# A Two-Helix Minibinder on a YwqH-like Protein

A tryptophan on a loop marked one end of the binding site on this target, a YwqH-like family protein from Bacillaceae. From there the site ran along helices bearing aromatic, aliphatic and charged side chains. All structures and outcomes described here were computed, so every change in binding is a prediction and none a measurement.

Target sequence: MQENQMLIASLNREKAVLQSQIQANLEKIQRLRQAKTNIAHEQGEFWSQKRLISEPDLSSAWIGKHANEFKNIRTNVEQSYMAINTQQVENILSDIEQKIAQLESINNGYSNSIASINYQISLL

Starting binder, 63 residues: MTEELLERLESLIASFIENGEPPSPEEEEAIRNLLKAILPGHIFQRKFRDVVKEIKEEEDDDS

Predicted structure:
């Protein structure tokens, strides 16, 4: 019947839109996974330089306010390294993982809609 | 890493020069190593911000 042909065409167009949205999200997920890998690599390189903060170990023979101010600067740099490596980087990695999970959940919803459309078509 | 830490270290270096007391080889190496740690850390934080910006732009593209 002509009404079924128009309905099937409309359902196929809706399905094509959902499939395109799924593909777009898969590409976003791929870019997010690559960003996660790149950040983890940069984190490792950043952390490998931490030893420079405390080397060489300076003897207690350092005297005067210059020695104390330098030691204070070392301490503050080490604290900054710890905050960057543990707090700042881990927060971004967690945000990336949460975004990936969100996109995967959205795609699961699209897949369910496609399955419903396919069932509707099968009844016609 | 803040610019304050770099400025404090630069001020300390200037104080060595002003007092006419050159640092020992060990002190010089320690200062050089600390500069090597501060400068790449600043660059890493900038790259880190670039990734955060990229994530936010992808969210805007979804609208």
């Amino acid at each position: 019947m002509q009404e079924n042909q128009m309905l099937i065409a409309s359902l196929n167009r809706e399905k094509a839109v959902l499939q395109s949205q799924i593909q777009a999200n898969l590409e976003k997920i791929q870019r997010l996974r690559q960003a996660k890998t790149n950040i983890a690599h940069e984190q490792g390189e950043f952390w490998s330089q931490k030893r420079l903060i405390s080397e060489p170990d300076l003897s207690s023979a350092w005297i005067g306010k210059h020695a104390n101010e330098f030691k204070n600067i070392r301490t503050n740099v080490e604290q900054s390294y710890m905050a960057i490596n543990t707090q700042q980087v881990e927060n971004i990695l967690s945000d990336i993982e949460q975004k990936i999970a969100q996109l995967e959940s959205i795609n699961n919803g699209y897949s369910n809609s496609i399955a419903s459309i396919n069932y509707q078509i099968s009844l016609l | 890493m803040t610019e304050e830490l770099l400025e404090r270290l630069e001020s300390l270096i200037a104080s060595f020069i002003e007092n006419g007391e050159p640092p020992s080889p060990e002190e010089e190496e320690a200062i050089r190593n600390l500069l090597k740690a501060i400068l790449p850390g600043h660059i890493f934080q900038r790259k880190f911000r670039d990734v955060v910006k990229e994530i936010k732009e992808e969210e805007d593209d979804d609208s």

The binder's first helix lay against target residues H66 to V77. Its longer second helix ran from that tryptophan, W62, past F70 and I84 to R31 and K99. Each variant was compared with the template, the best design up to that point. Below, replacements and positions belong to the binder, and the residues they touched belong to the target.

## The central helical surface

The first variant changed Q to R at position 45, where the glutamine had rested on I84. Computed binding went down, and the complex could not be modelled reliably. A longer, charged side chain may have been ill suited to this hydrophobic neighbor.

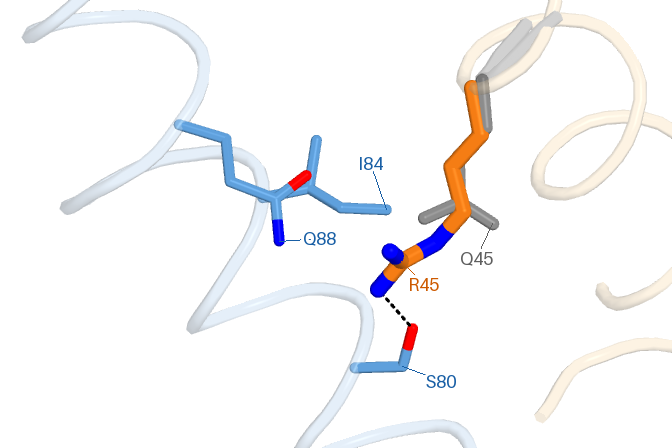
Q to R at position 45 near target S80, I84 and Q88, with the old side chain gray, the new one orange and target residues blue. In every panel, a dashed line is a polar contact in that particular model; the description keeps to bonds found in a majority of the models.

In the first helix, a leucine touching N76 and V77 underwent the replacement L to M at position 5. The result was a predicted loss, with no dependable placement of the binder. Branched leucine perhaps fitted here better than flexible methionine.

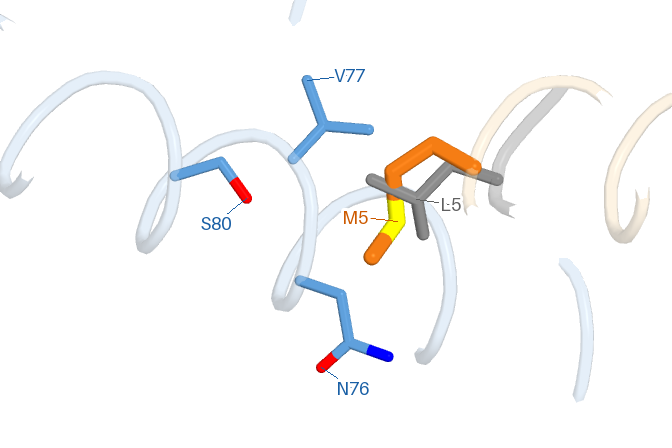
L to M at position 5, with target N76, V77 and S80.

Next came A to S at position 37. The alanine had lain against Y81 and hydrogen-bonded to it through the backbone. Computed binding fell, and the binder's placement became uncertain. Serine may have brought a hydroxyl into a snug nonpolar spot, and it also favors helices less than alanine does.

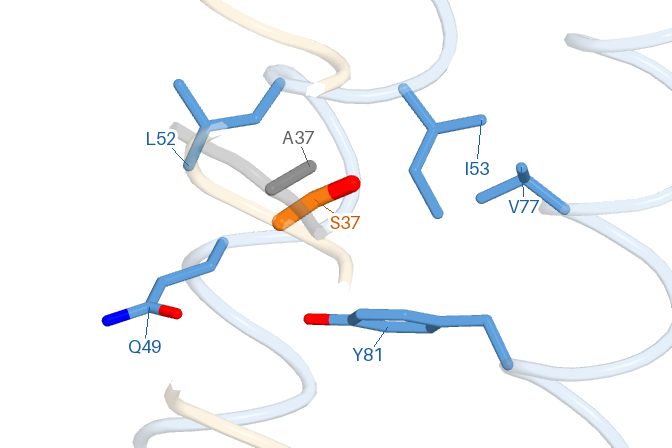
A to S at position 37, with target Q49, L52, I53, V77 and Y81.

One variant combined L to F at position 12, A to L at 30, F to Y at 44 and V to A at 51. Binder L12 had touched H66 and F70; A30 had met P56, L58 and F70; F44 had covered E42, Q43, F46, I84 and V89; and V51 had reached I39. Together they gave a predicted loss and no trustworthy complex. Crowding around F70 was possible, but no single replacement could be blamed.

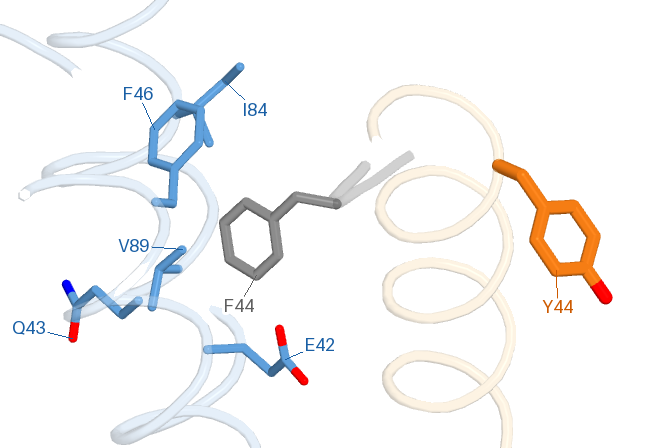
F to Y at position 44, laid onto the template's pose, with target E42, Q43, F46, I84 and V89.

## The patch around L32 and I96

Late in the second helix, a glutamate with no steady partner was changed, E to L at position 54. The predicted gain was large, and this variant became the template. Leucine packed against R31 and L32, while its backbone hydrogen-bonded to K28. Binder V51 also reached I92 and I96, and F48 reached I84, although binder E27 lost a hydrogen bond to W62. Covering L32 and the aliphatic stem of R31 probably anchored this end of the helix.

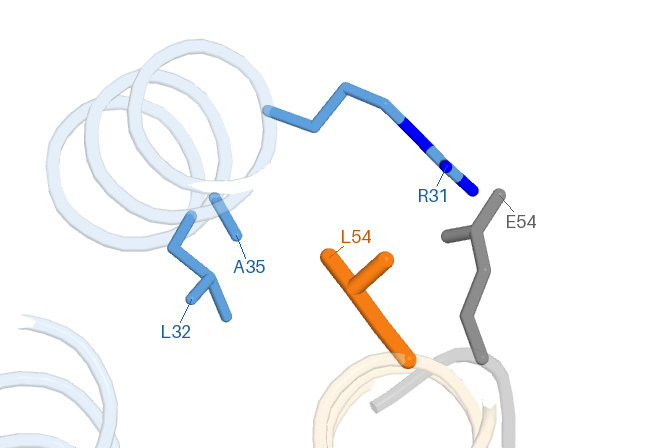
E to L at position 54, with target R31, L32 and A35.

That leucine, lying on R31 and L32, was then enlarged: L to F at position 54. Computed binding went down. Phenylalanine kept both partners, but the backbone bond to K28 disappeared and binder V51 left I39, despite a new salt bridge from binder E58 to K28. The rigid ring may have shifted the helix.

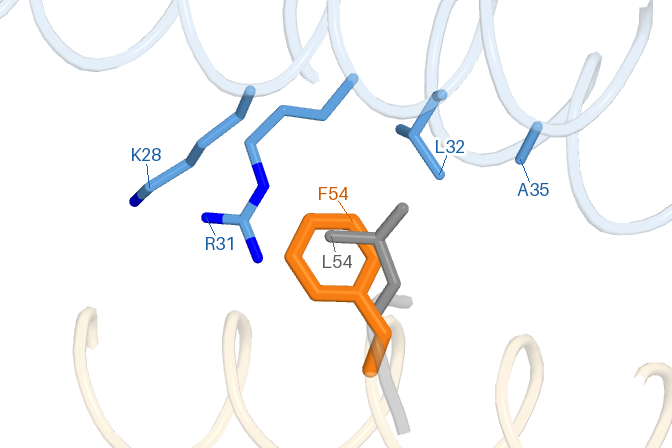
L to F at position 54, with target K28, R31, L32 and A35.

The neighboring replacement was I to W at position 55, where isoleucine touched D95, I96 and K99 in the template. A large predicted loss followed, and no reliable arrangement emerged. The indole was probably too bulky for the space between binder and target.

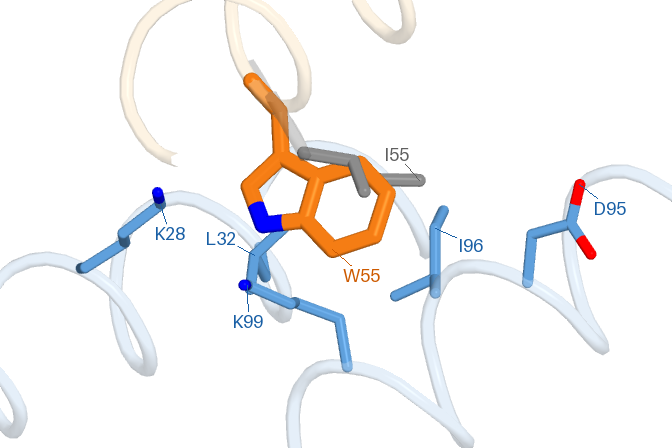
I to W at position 55, laid onto the template's pose, with target K28, L32, D95, I96 and K99.

With L to S at position 54, a small polar residue took over from the leucine on R31 and L32. Computed binding dropped sharply. Serine made no lasting contact, binder F48 lost I39 and I84, and binder Q45 lost a hydrogen bond to Q88. Simply removing the original glutamate was therefore insufficient; the position appeared to need nonpolar surface of about leucine's size.

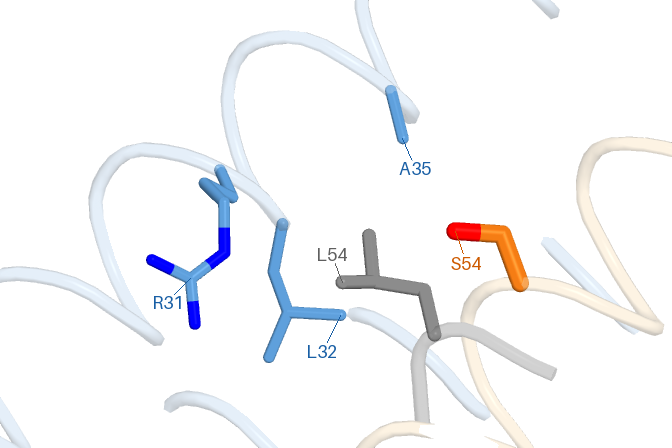
L to S at position 54, with target R31, L32 and A35.

## The F70 pocket and the W62 loop

The replacement L to Y at position 34 altered a leucine enclosed by I53, F70, I73, R74 and V77. It brought a large predicted loss, leaving the binder without a credible placement. This largely hydrophobic pocket likely had little room for a ring and its hydroxyl.

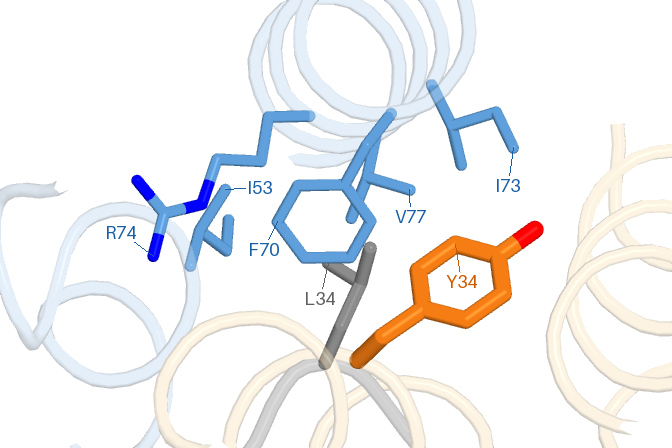
L to Y at position 34, laid onto the template's pose, with target I53, F70, I73, R74 and V77.

Near the start of the second helix, E to Q at position 27 neutralized a side chain resting on W62. Computed binding went up, and the glutamine joined L54 in the template. It still lay on W62, while binder S15 exchanged its hydrogen bond to H66 for simple packing. The contacts did little to explain the gain, though an amide may be easier than a carboxylate to shield from water beside an indole.

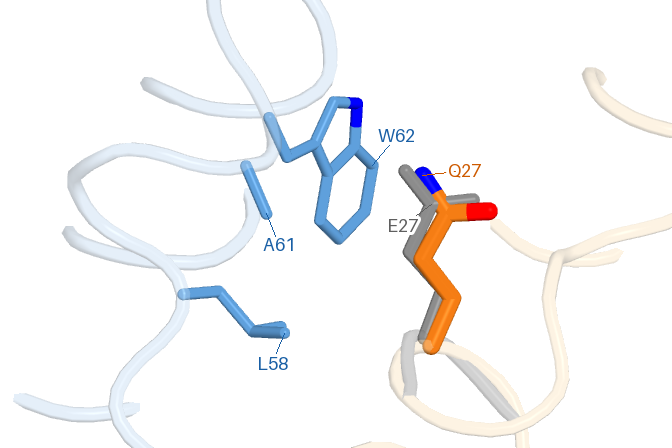
E to Q at position 27, with target L58, A61 and W62.

## Along the second helix and its flanks

Another variant made I to F at position 55, the isoleucine that met D95, I96 and K99. The predicted loss was large. Phenylalanine kept I96 but traded D95 and K99 for L32. Binder E57 gave up a salt bridge to R31, which E58 took over, and binder F48 left I84. As with tryptophan, an aromatic ring seemed to disturb the seating of the helix.

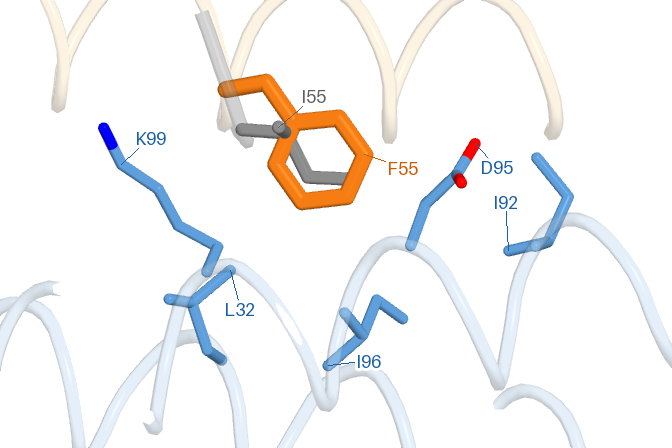
I to F at position 55, with target L32, I92, D95, I96 and K99.

The next set was M to L at position 1, R to S at 8, A to Q at 37 and E to Q at 57. Binder M1 had touched S80, R8 had paired with E69 and lain on I73, A37 had sat on Y81, and E57 had paired with R31 and bonded to K28 through its backbone. Computed binding fell steeply. Binder L1 kept S80 and S8 kept I73, but both salt bridges vanished and Q57 had no steady partner. Binder Q37 reached F46 and I53 as well as Y81, without the backbone bond. The lost polar interactions plausibly mattered, though their shares could not be separated.

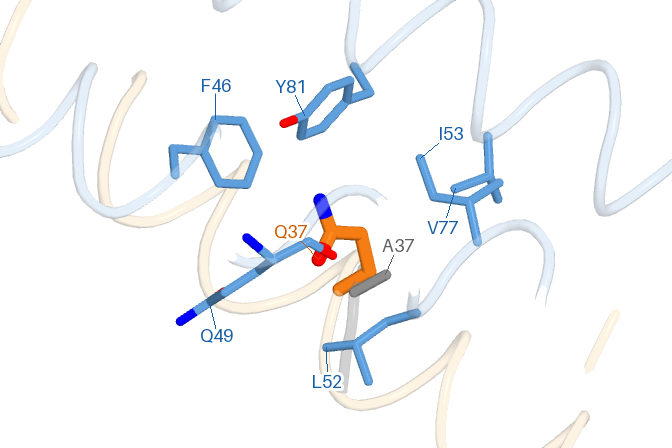
A to Q at position 37, with target F46, Q49, L52, I53, V77 and Y81.

A further variant carried F to A at position 16, E to D at 29, I to V at 38 and L to K at 54. The old residues had touched, respectively, W62, P56, V77, and R31 with L32. Again there was a large predicted loss. Binder D29 and V38 retained their partners, whereas A16 and K54 lost steady contact. Weakened packing at both ends was a likely cause, and lysine would also have brought positive charge near R31.

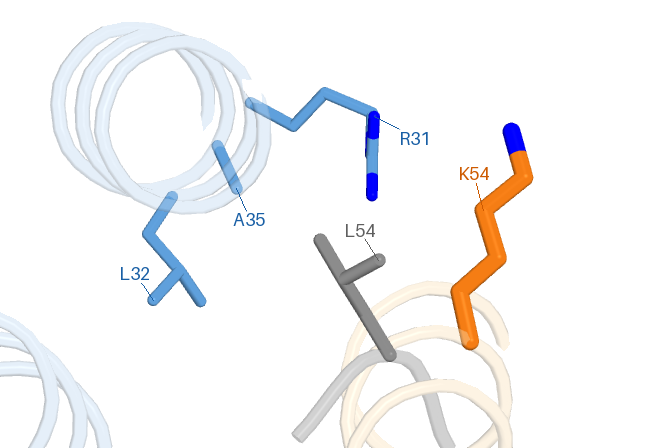
L to K at position 54, with target R31, L32 and A35.

The replacements R to N at position 8, E to F at 26, L to F at 34 and L to W at 54 arrived together. Binder R8 had engaged E69 and I73, E26 had grazed P56 and L58, L34 had filled the F70 pocket, and L54 had covered R31 and L32. Computed binding went far down, and the modelled complex was unreliable. The result agreed with the earlier losses from single aromatic replacements at 34 and 54, without isolating either.

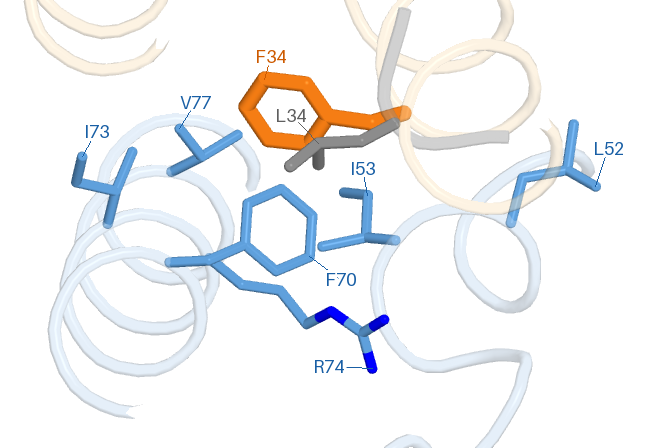
L to F at position 34, with target L52, I53, F70, I73, R74 and V77.

Another combination joined R to H at position 8, I to K at 38, L to K at 54 and D to A at 61. Binder R8 had met E69 and I73, I38 had met V77, L54 had met R31 and L32, and D61 had lacked a stable partner. The variant suffered a large predicted loss and could not be positioned with confidence. Charges at two hydrophobic contacts may have contributed, as may removal of the arginine.

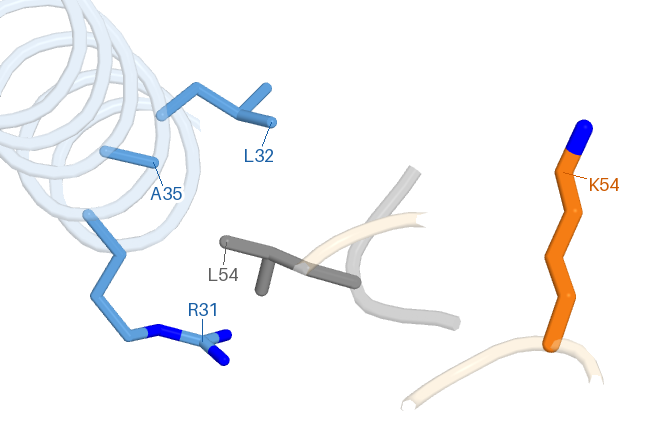
L to K at position 54, laid onto the template's pose, with target R31, L32 and A35.

## H66 and the aromatic surfaces

In the first helix, S to E at position 15 lengthened a side chain that touched H66. Computed binding was essentially unchanged, and the template kept serine. Glutamate both packed on H66 and hydrogen-bonded to it. The cost of desolvating and ordering a long, charged side chain may have offset the added bond.

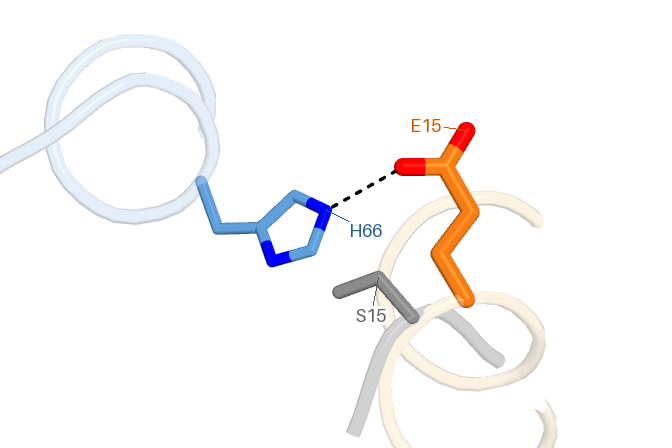
S to E at position 15, with target H66.

The following variant introduced F to M at position 16, E to A at 29, F to M at 44 and V to G at 52. Binder F16 had lain on W62, E29 on P56, and F44 across I39, E42, Q43, F46, I84 and V89, while V52 had only brushed I92. This gave a predicted gain, and all four replacements entered the template. Binder M16 touched both W62 and H66, A29 kept P56, and G52 stayed marginal. M44 held a narrower patch of E42, F46 and I84, while binder P40 reached F46 and S15 regained its hydrogen bond to H66. Flexible methionines may have let the helices settle better, but the credit belonged to the set.

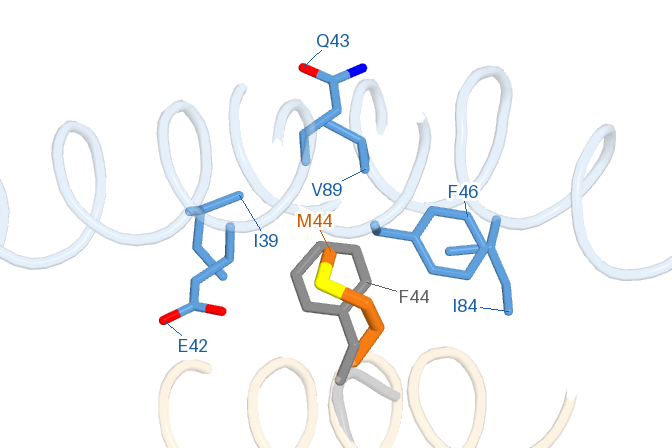
F to M at position 44, with target I39, E42, Q43, F46, I84 and V89.

The replacement I to K at position 31 put a charge where isoleucine had touched F70. Computed binding stayed about level, so the isoleucine remained. Lysine only skimmed F70 and binder L34 lost I73, while binder K36 gained L52 and M44 gained Q43. These shifts may have balanced out, or this contact with F70 may have been peripheral.

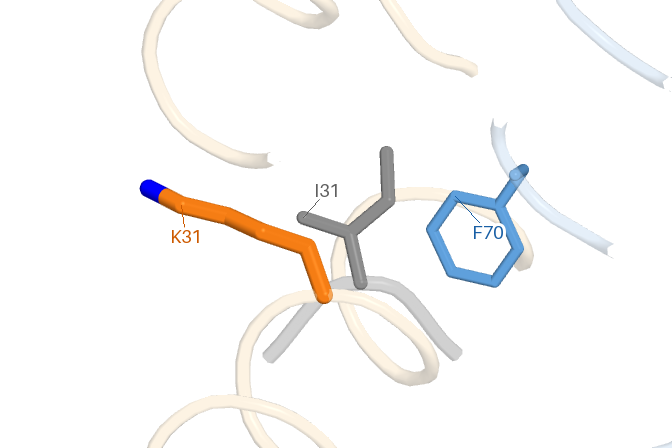
I to K at position 31, with target F70.

## The charged rim at R31

A glutamate forming a salt bridge with R31 was shortened, E to D at position 57. The outcome was a predicted loss. Aspartate kept the charge but found no steady partner, probably because it fell short of the arginine. The earlier glutamine, which had the length without the charge, had also lost this pairing.

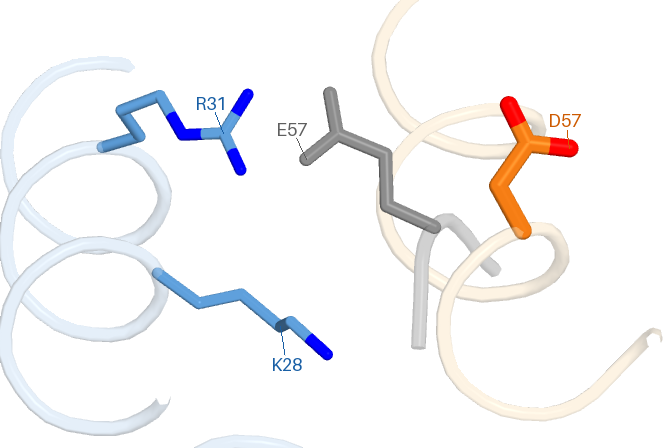
E to D at position 57, with target K28 and R31.

## What the target favored

The best design carried M16, Q27, A29, M44, G52 and L54. It showed a large predicted gain over the start, and its interface was modelled with confidence.

Final binder: MTEELLERLESLIASMIENGEPPSPEQEAAIRNLLKAILPGHIMQRKFRDVGKLIKEEEDDDS

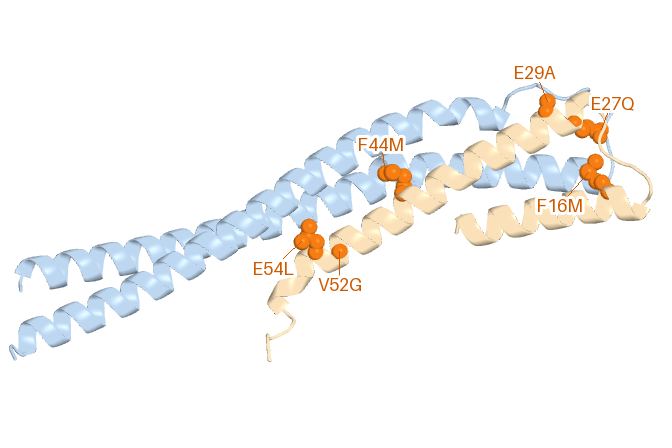
The final complex, with the target pale blue, the binder pale orange and the side chains that differ from the start as orange spheres.

The predictions favored medium-sized aliphatic side chains at the main anchors: binder L34 in the F70 pocket, L54 on R31 and L32, and I55 against I96. Aromatic rings fared worse at all three, as did small or charged residues at 54. Binder L5, A37 and Q45 were each preferred to the single alternative tested alone, and F48, never varied, spanned the hydrophobic surface from I39 to I92.

Toward the edges, the predictions favored neutral glutamine at position 27 beside W62 and a full-length glutamate at 57 to reach R31. Binder R8, paired with E69, appeared worth keeping, although it was only changed in combinations. The methionines at 16 and 44 were likewise supported only as part of a set, while positions 15 and 31 each tolerated a charged replacement. Overall, the modelled interface did best when crowding at the anchors, charges on their hydrophobic partners and shortening of the salt bridge to R31 were avoided.